# Substitutions in an antibody Fv against L-rhamnose mutarotase

The starting design was an antibody Fv of 227 residues, modelled against a helical stretch of L-rhamnose mutarotase and the loop that follows it. All structures and binding outcomes here were computed, and none was measured in an assay.

Target: MQRMGMVIGVKPEMIAEYKRLHAAVWPEVLALISESNIRNYTIFLREPENLLFGYWEYHGSDFSADMAKIAASPKNQEWWSFTIPCQQPLESRKEGEWWAMMEETFHLD

Starting design: VH: QITLKESGPTLVKPTQTLTLTCTVSGFSLTDYIVNWIRQPPGKALEWLGVIFASGSTKYNAAFMSRLTITKDNSKNQVVLTMNNMDPVDTATYYCARDEITGFGFTIDYWGQGTLVTVSS VL: DIQMTQSPSSLSASVGDRVTITCKASQDIAEMLAWYQQKPGKAPKLLIYDASNRFTGVPDRFSGSGYGTDFTFTISSLQPEDIATYFCQQHYSFPYTFGQGTKLEIK

Predicted complex (target, then binder):
Amino acid sequence: MQRMGMVIGVKPEMIAEYKRLHAAVWPEVLALISESNIRNYTIFLREPENLLFGYWEYHGSDFSADMAKIAASPKNQEWWSFTIPCQQPLESRKEGEWWAMMEETFHLD
Amino acid sequence: QITLKESGPTLVKPTQTLTLTCTVSGFSLTDYIVNWIRQPPGKALEWLGVIFASGSTKYNAAFMSRLTITKDNSKNQVVLTMNNMDPVDTATYYCARDEITGFGFTIDYWGQGTLVTVSS
Amino acid sequence: DIQMTQSPSSLSASVGDRVTITCKASQDIAEMLAWYQQKPGKAPKLLIYDASNRFTGVPDRFSGSGYGTDFTFTISSLQPEDIATYFCQQHYSFPYTFGQGTKLEIK
């Protein structure tokens, strides 16, 4: 099991829309996340800095293959066409990232 | 094999309603999304709207008060309806398919386009 | 709406020349940029998707690069059949928006 933390900006004018979308995430998207070995997926919003902090626990054996499975889903791509425009990627992110991945520095069971 | 073809009137008078039909072949509208895009003479392409595989739609805010996109999956047809046409709406109108080609949707196939002239 | 600024608006080059066209987005769109070729009276054809990937059947003289806001399209050795208008398109968000195009002519 691998814990993953990630961060991205959110456009201030899109915060209400982002919350509306995530109050009722589409069942097909929820199923796909679960089928891709992701558990305990939580997104936090910090105002006034307008940052989204994501956390999940990956329980699979091939993260790249599981992420590719999510990206190949037409329903997930439709879902992302609504969520991505709300987001503002960080300048400090690595090439190929949308959400900037964060280093785990502490864990207590 | 994959084709999209626009059909409908080529001449419309100001204030009339334009109806264009996009007939698709080689893929199912239950699996792919279709855009309507136009190109005014000598100008950049303008995205009008999209109909998703689910039947949901999204429209360009500049046109959404007079624009409707519908489809009939069994007839392989996507229909654009645009009310209250004006001479500035003179353009070549395209339907175009999106495909997942990595991250997000990408338009991979376009129809040949149909020129619609709005003139009194 | 995301503004796509493309340059140059027109370009004249000789067969065998290297041709470069640029496209700038008004905000960060990651790699979500496509390049199209449009010949007169014809529909656009997809050449490059996700900034750098050639679409099926596209010759390897066509290439793209960039990430974030600044993107480049290159024809490494211009051929006579490459006479066309080329334009970029962002697919990060609706409404999709397009560069105004670069008309390429052979000298």

Numbering runs sequentially along each chain and follows no antibody scheme. In CDR-H2, heavy-chain F52 and S54 met target E78. In CDR-H3, heavy-chain I100, G104 and F105 gathered around target Q77, while heavy-chain F103 lay on target W80 and I84. Light-chain Y92, S93 and F94 in CDR-L3 covered the region around target S81, I84 and P85. Light-chain D28, A30 and Y67 reached the target loop carrying R93 and W98.

Each mutant was made from the best design so far, called the reference, and compared with it.

## Light-chain Y92D

Light-chain Y92D was predicted to bind worse than the reference. The tyrosine had rested against target I84, P85 and W98 and hydrogen-bonded to the backbone of I84 and Q87. With aspartate, the Fv could not be placed reliably. A short, charged side chain probably made a poor replacement for a ring on this largely nonpolar patch.

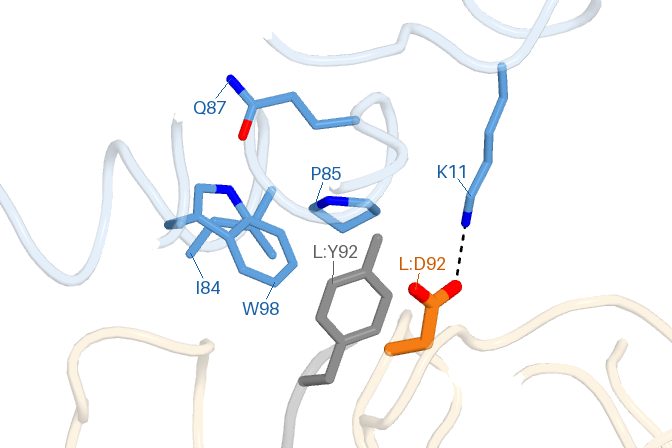
Light-chain Y92D, with the old side chain in gray, the new one in orange, and target K11, I84, P85, Q87 and W98 in blue. Only one of the repeated predictions is pictured each time, with dashes for its possible hydrogen bonds; the text counts only contacts that most of the models share.

## Light-chain M32L

With light-chain M32L, predicted binding improved greatly. The CDR-L1 methionine had made no consistent contact, whereas leucine packed against target W98. The pose shifted as well: heavy-chain F103 reached target G96 and E97, and heavy-chain F105 reached target S81. Heavy-chain I100 left target A72, and light-chain D28 lost both its packing on target P89 and its salt bridge to R93.

The branched, less flexible leucine may have given the tryptophan a firmer surface to rest on. This mutant became the reference.

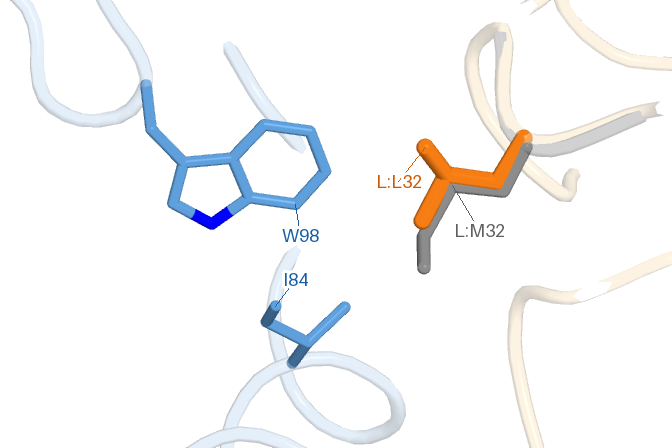
Light-chain M32L beside target I84 and W98, with the old binder superimposed on the new pose.

## Heavy-chain I100F

Heavy-chain I100F yielded a binder expected to grip the target far more firmly than the reference. Isoleucine at this CDR-H3 position had touched target Q77. Phenylalanine kept that contact and added W80, suggesting that the larger, flat side chain could span neighbouring turns of the helix. The substitution was carried forward.

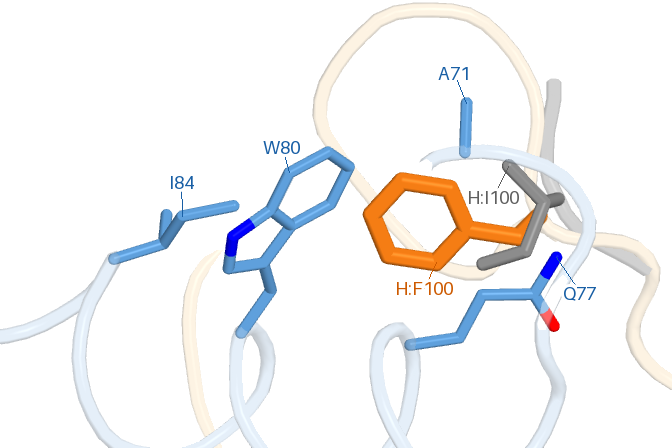
Heavy-chain I100F with target A71, Q77, W80 and I84.

## Heavy-chain F100S

The binder with heavy-chain F100S was predicted to bind much less avidly than the reference. Serine still met target Q77 but fell short of W80. Nearby contacts rearranged, with heavy-chain F52 moving from target F82 to S81 and heavy-chain F105 losing target E78 and S81. The result supported the idea that reaching the tryptophan mattered.

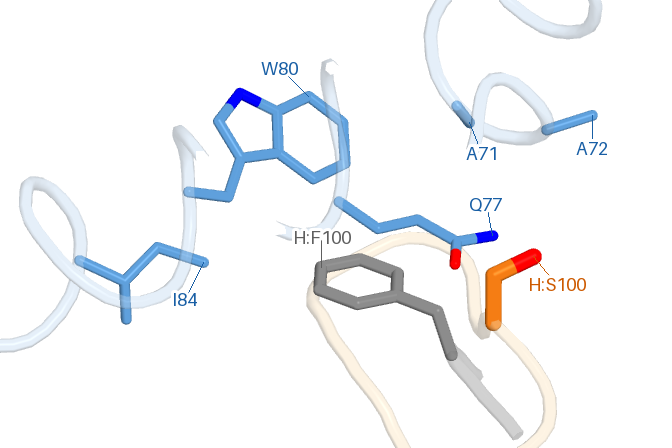
Heavy-chain F100S with target A71, A72, Q77, W80 and I84.

## Heavy-chain F52E + light-chain L32Y + light-chain F94L

Heavy-chain F52E + light-chain L32Y + light-chain F94L severely impaired computed binding. In the reference, these positions had respectively packed on target E78 and F82, packed on W98, and grazed S81. The mutant had no dependable pose. A glutamate beside target E78 could have been repelled, but its effect could not be separated from those of the other substitutions.

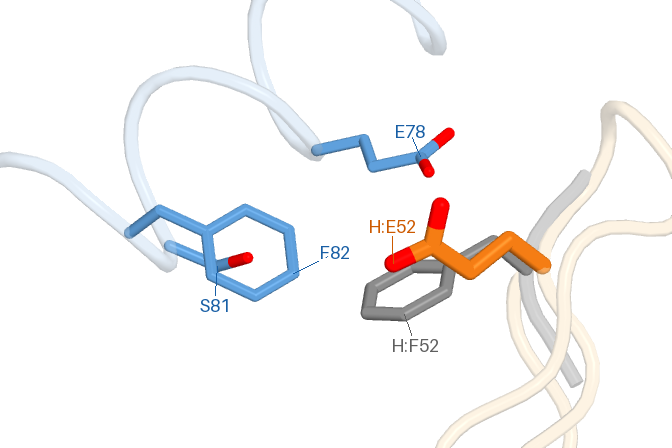
Heavy-chain F52E near target E78, S81 and F82, with the mutant overlaid on the reference pose.

## Heavy-chain T30F + heavy-chain F52H + light-chain D28H

Relative to the reference, heavy-chain T30F + heavy-chain F52H + light-chain D28H was predicted to strongly disfavor complex formation. Heavy-chain F30 in CDR-H1 only brushed target P74, as threonine had. Heavy-chain H52 kept target E78 but lost F82, and light-chain H28 kept target Q88 but lost the backbone hydrogen bond to K11. Light-chain Y92 also came off target I84. The smaller, more polar ring at heavy-chain position 52 was one possible contributor.

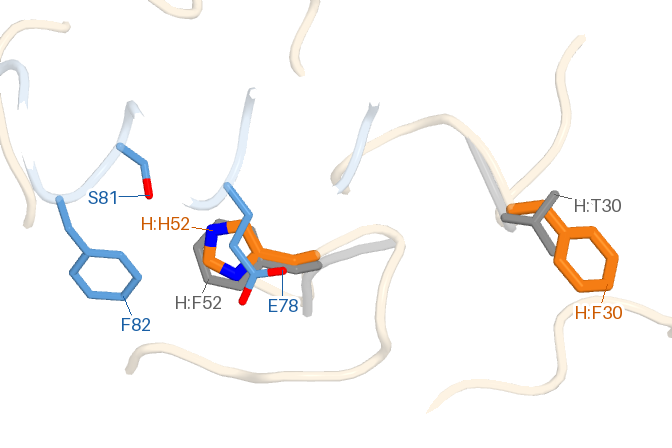
Heavy-chain F52H + T30F with target E78, S81 and F82.

## Heavy-chain F100L + light-chain L32F + light-chain Y92T

Heavy-chain F100L + light-chain L32F + light-chain Y92T ranked far below the reference in predicted binding. The replaced residues had covered target Q77 and W80, target W98, and the target patch of K11, I84, P85 and Q87, respectively. No trustworthy arrangement of the complex emerged, and with all these sites altered together, the loss could not be assigned to any one.

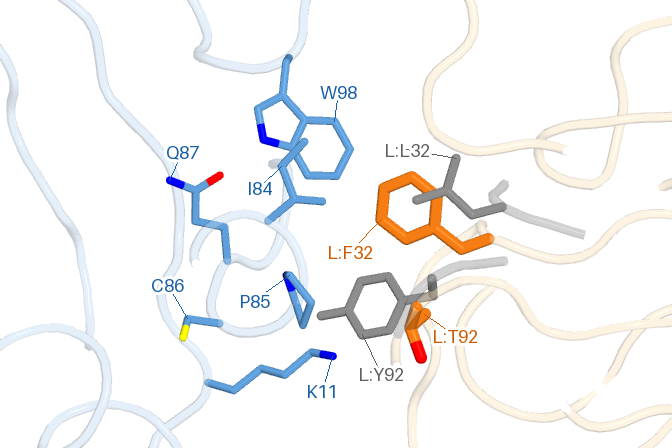
Light-chain Y92T + L32F with target K11, I84, P85, C86, Q87 and W98.

## Heavy-chain F100Y

With heavy-chain F100Y, predicted binding was essentially unaffected. Tyrosine lay against target Q77 and W80 just as phenylalanine had. The shared aromatic ring appeared to be the useful feature, and the hydroxyl brought no evident benefit or cost. The reference kept phenylalanine.

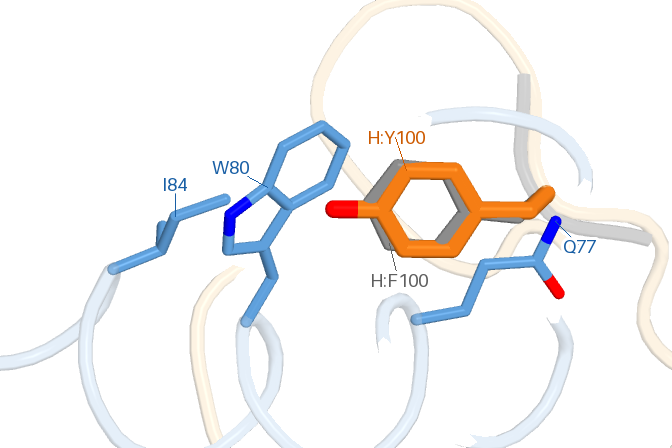
Heavy-chain F100Y with target Q77, W80 and I84.

## Heavy-chain F52N

Heavy-chain F52N gave a binder expected to hold the target far less firmly than the reference. Phenylalanine had packed against target E78 and F82, and with asparagine the placement of the Fv became uncertain. Because this substitution stood alone, it pointed to the position itself: a small polar amide probably could not supply the broad packing face of the ring.

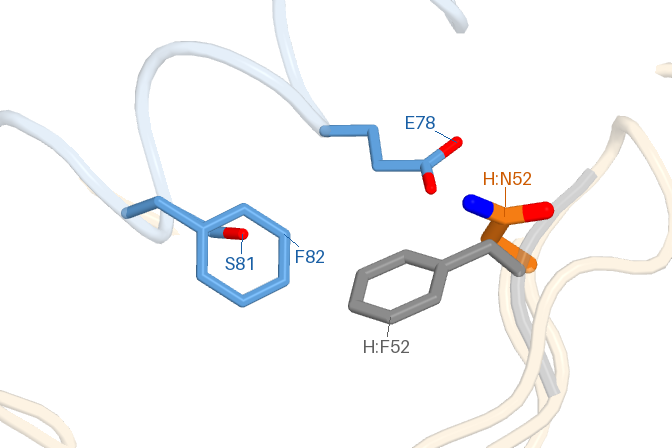
Heavy-chain F52N near target E78, S81 and F82, with the mutant overlaid on the reference pose.

## Heavy-chain T30Y + heavy-chain A53F + light-chain D28S

The binder with heavy-chain T30Y + heavy-chain A53F + light-chain D28S was computed to bind much less avidly than the reference. Heavy-chain F53 packed on target P74, which alanine had only skimmed, while heavy-chain Y30 found no steady partner. Light-chain S28 kept the backbone hydrogen bond to target K11 but lost Q88. Heavy-chain S54 and F105 both let go of target E78. Added bulk may have unsettled CDR-H2, although no substitution here was tested alone.

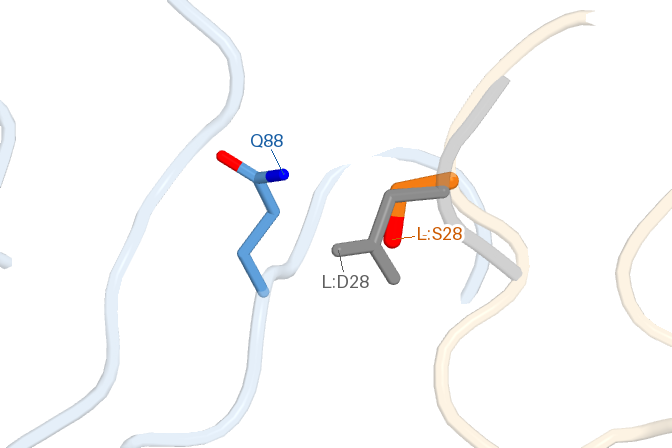
Light-chain D28S with target Q88.

## Heavy-chain S54R + heavy-chain F105V + light-chain Y92T

Heavy-chain S54R + heavy-chain F105V + light-chain Y92T sharply impaired predicted binding. It removed the serine that hydrogen-bonded to target E78, the ring lying along target Q77, E78 and S81, and the tyrosine over target I84 and P85. The mutant settled into no convincing pose, and any of these losses could have contributed.

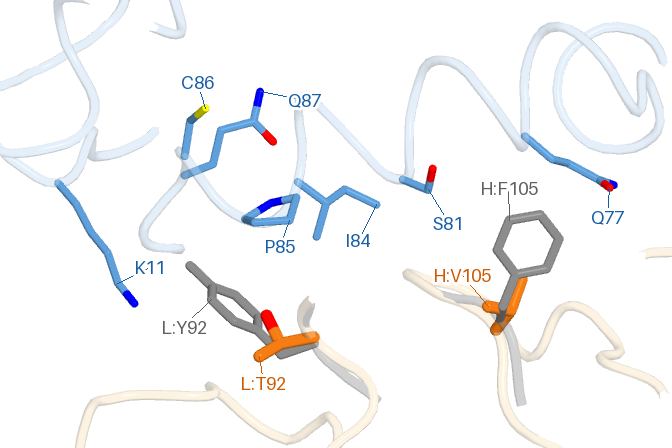
Light-chain Y92T + heavy-chain F105V overlaid on the reference pose, with target K11, Q77, S81, I84, P85 and Q87.

## Heavy-chain K58Y + heavy-chain F103L + light-chain Y92D

Relative to the reference, heavy-chain K58Y + heavy-chain F103L + light-chain Y92D made modelled complex formation far less favorable. Heavy-chain K58 had leaned on target F82, and heavy-chain F103 on target G96, E97 and W98. The mutant's pose was too uncertain for new contacts to be read. Light-chain Y92D had already ranked worse alone in the starting design, so it was a plausible contributor, while the share of the others remained unknown.

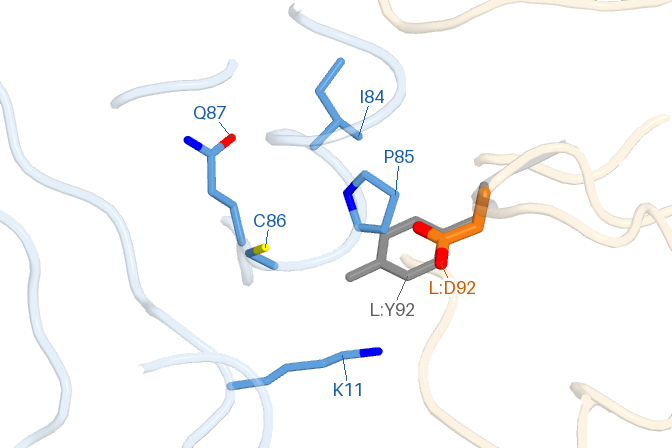
Light-chain Y92D overlaid on the reference pose, with target K11, I84, P85, C86 and Q87.

## Heavy-chain S54D

Heavy-chain S54D was predicted to bind far worse than the reference. Serine had hydrogen-bonded to target E78. Aspartate formed a salt bridge with target K75 but also brought a negative charge close to E78, and heavy-chain F105 lost its contact with that glutamate. The repulsion and the missing hydrogen bond apparently outweighed the new ion pair.

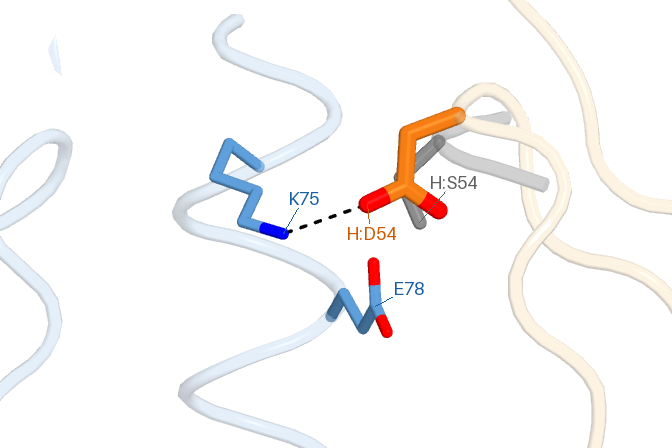
Heavy-chain S54D with target K75 and E78.

## Light-chain Y92A

With light-chain Y92A, predicted binding suffered. Tyrosine had packed on target K11, I84 and P85, with hydrogen bonds to K11 and to the backbone of P85 and Q87. Alanine retained only a glancing contact with P85, and light-chain Q27 also lost its hydrogen bond to target K11. A methyl group presumably lacked both the reach and the polar tip that this site used.

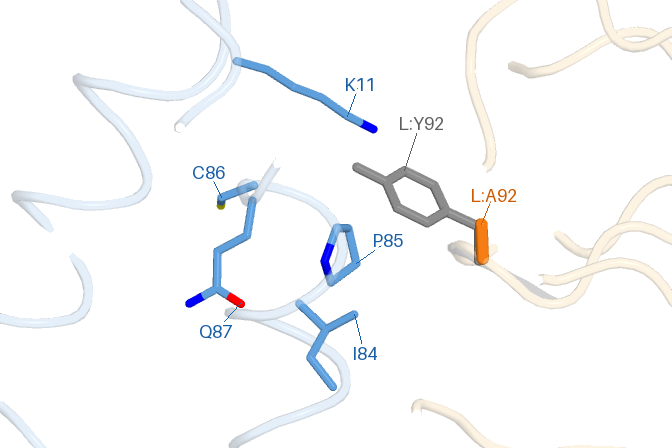
Light-chain Y92A with target K11, I84, P85, C86 and Q87.

## Light-chain Y92P

Light-chain Y92P produced a binder expected to grip less firmly than the reference. Proline only brushed target S81 and P85 and replaced none of the tyrosine's hydrogen bonds. Neighbouring light-chain S93 also came off target P85. Proline may have constrained CDR-L3, but loss of the tyrosine side chain was the simpler explanation, since it also fitted alanine and aspartate.

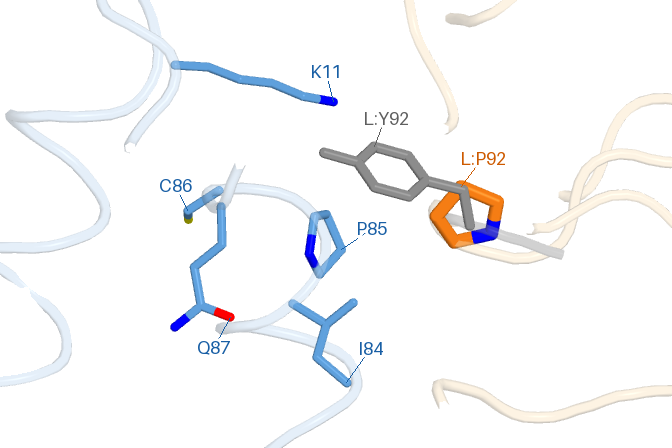
Light-chain Y92P with target K11, I84, P85, C86 and Q87.

## Light-chain F94Y

The binder with light-chain F94Y was predicted to bind less avidly than the reference. Both rings made only marginal contact with target S81, although heavy-chain F105 lost its packing on target E78 in the mutant. The contacts did not clearly explain the cost of the added hydroxyl.

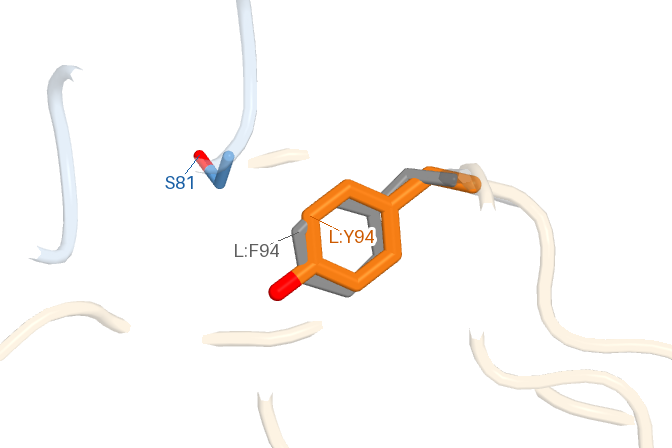
Light-chain F94Y with target S81.

## Heavy-chain S56N + heavy-chain K58R + light-chain D28K

Heavy-chain S56N + heavy-chain K58R + light-chain D28K improved computed binding. In CDR-H2, heavy-chain N56 hydrogen-bonded to target E78, which serine had scarcely reached, and heavy-chain R58 preserved the packing on target F82. Light-chain K28 gave up the hydrogen bonds to target K11 and Q88. Light-chain Y92 switched a hydrogen bond from target K11 to Q88, and light-chain Y67 gained one to the backbone of target P89. Heavy-chain F52 lost target F82, and heavy-chain F105 lost target E78.

The longer reach of asparagine toward the glutamate may have helped, but the gain could be credited only to the whole set. All three substitutions entered the reference.

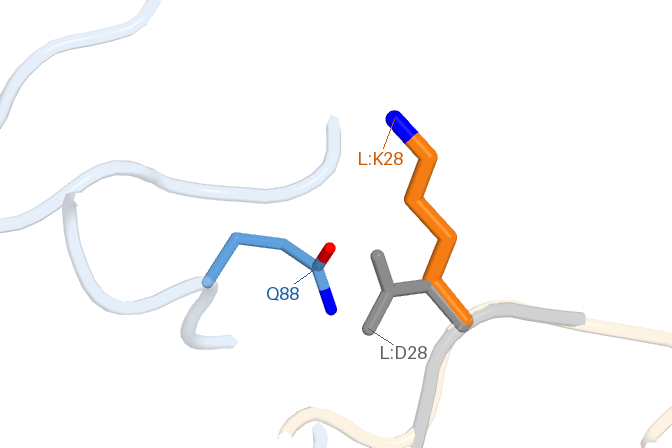
Light-chain D28K with target Q88.

## Heavy-chain F52Y

Relative to the reference, heavy-chain F52Y left predicted complex formation about the same. Tyrosine kept the packing on target E78 and added packing and a hydrogen bond at S81, while light-chain K28 gained a backbone hydrogen bond to target Q88. The added bonds may merely have offset the cost of taking polar groups out of water. The reference kept phenylalanine.

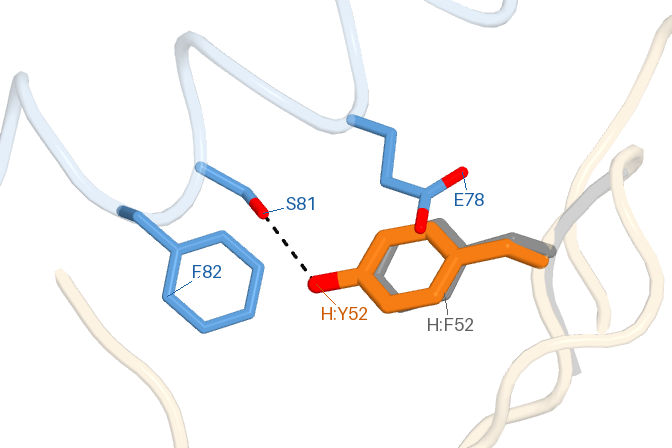
Heavy-chain F52Y with target E78, S81 and F82.

## The resulting design

The best design in the series carried heavy-chain S56N + K58R + I100F and light-chain D28K + M32L. It was predicted to bind far better than the starting design, and its interface was modelled with confidence.

Final design: VH: QITLKESGPTLVKPTQTLTLTCTVSGFSLTDYIVNWIRQPPGKALEWLGVIFASGNTRYNAAFMSRLTITKDNSKNQVVLTMNNMDPVDTATYYCARDEFTGFGFTIDYWGQGTLVTVSS VL: DIQMTQSPSSLSASVGDRVTITCKASQKIAELLAWYQQKPGKAPKLLIYDASNRFTGVPDRFSGSGYGTDFTFTISSLQPEDIATYFCQQHYSFPYTFGQGTKLEIK

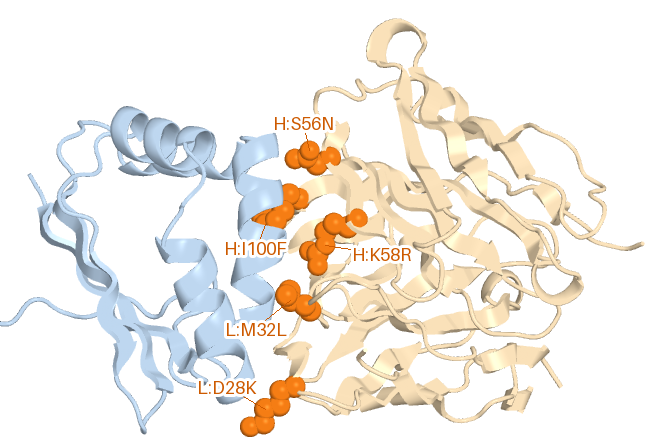
The whole final complex, with the target in pale blue, the binder in pale orange, and side chains that differ from the start as orange spheres.

## What the target wants from a binder

Along the target's helical face, the predictions favored aromatic rings. Phenylalanine or tyrosine suited heavy-chain position 100, against target Q77 and W80, and also heavy-chain position 52, against target E78. Light-chain position 92 did best with tyrosine, which combined packing on target I84 and P85 with hydrogen bonds to the nearby backbone. Beside target W98, leucine was strongly preferred to methionine at light-chain position 32. Heavy-chain F103 and F105 added packing on the loop and helix, respectively, although neither was changed alone.

Around target E78, the favored design offered neutral hydrogen-bond donors, heavy-chain S54 and N56. Support for N56 came only in combination with heavy-chain R58 and light-chain K28.

The predictions argued against aspartate at heavy-chain position 54, small polar residues at heavy-chain positions 52 and 100, short replacements for light-chain Y92, and tyrosine at light-chain position 94. A new salt bridge or hydrogen bond did not by itself ensure better predicted binding, so each added contact needed weighing against neighbouring charges and the contacts it displaced.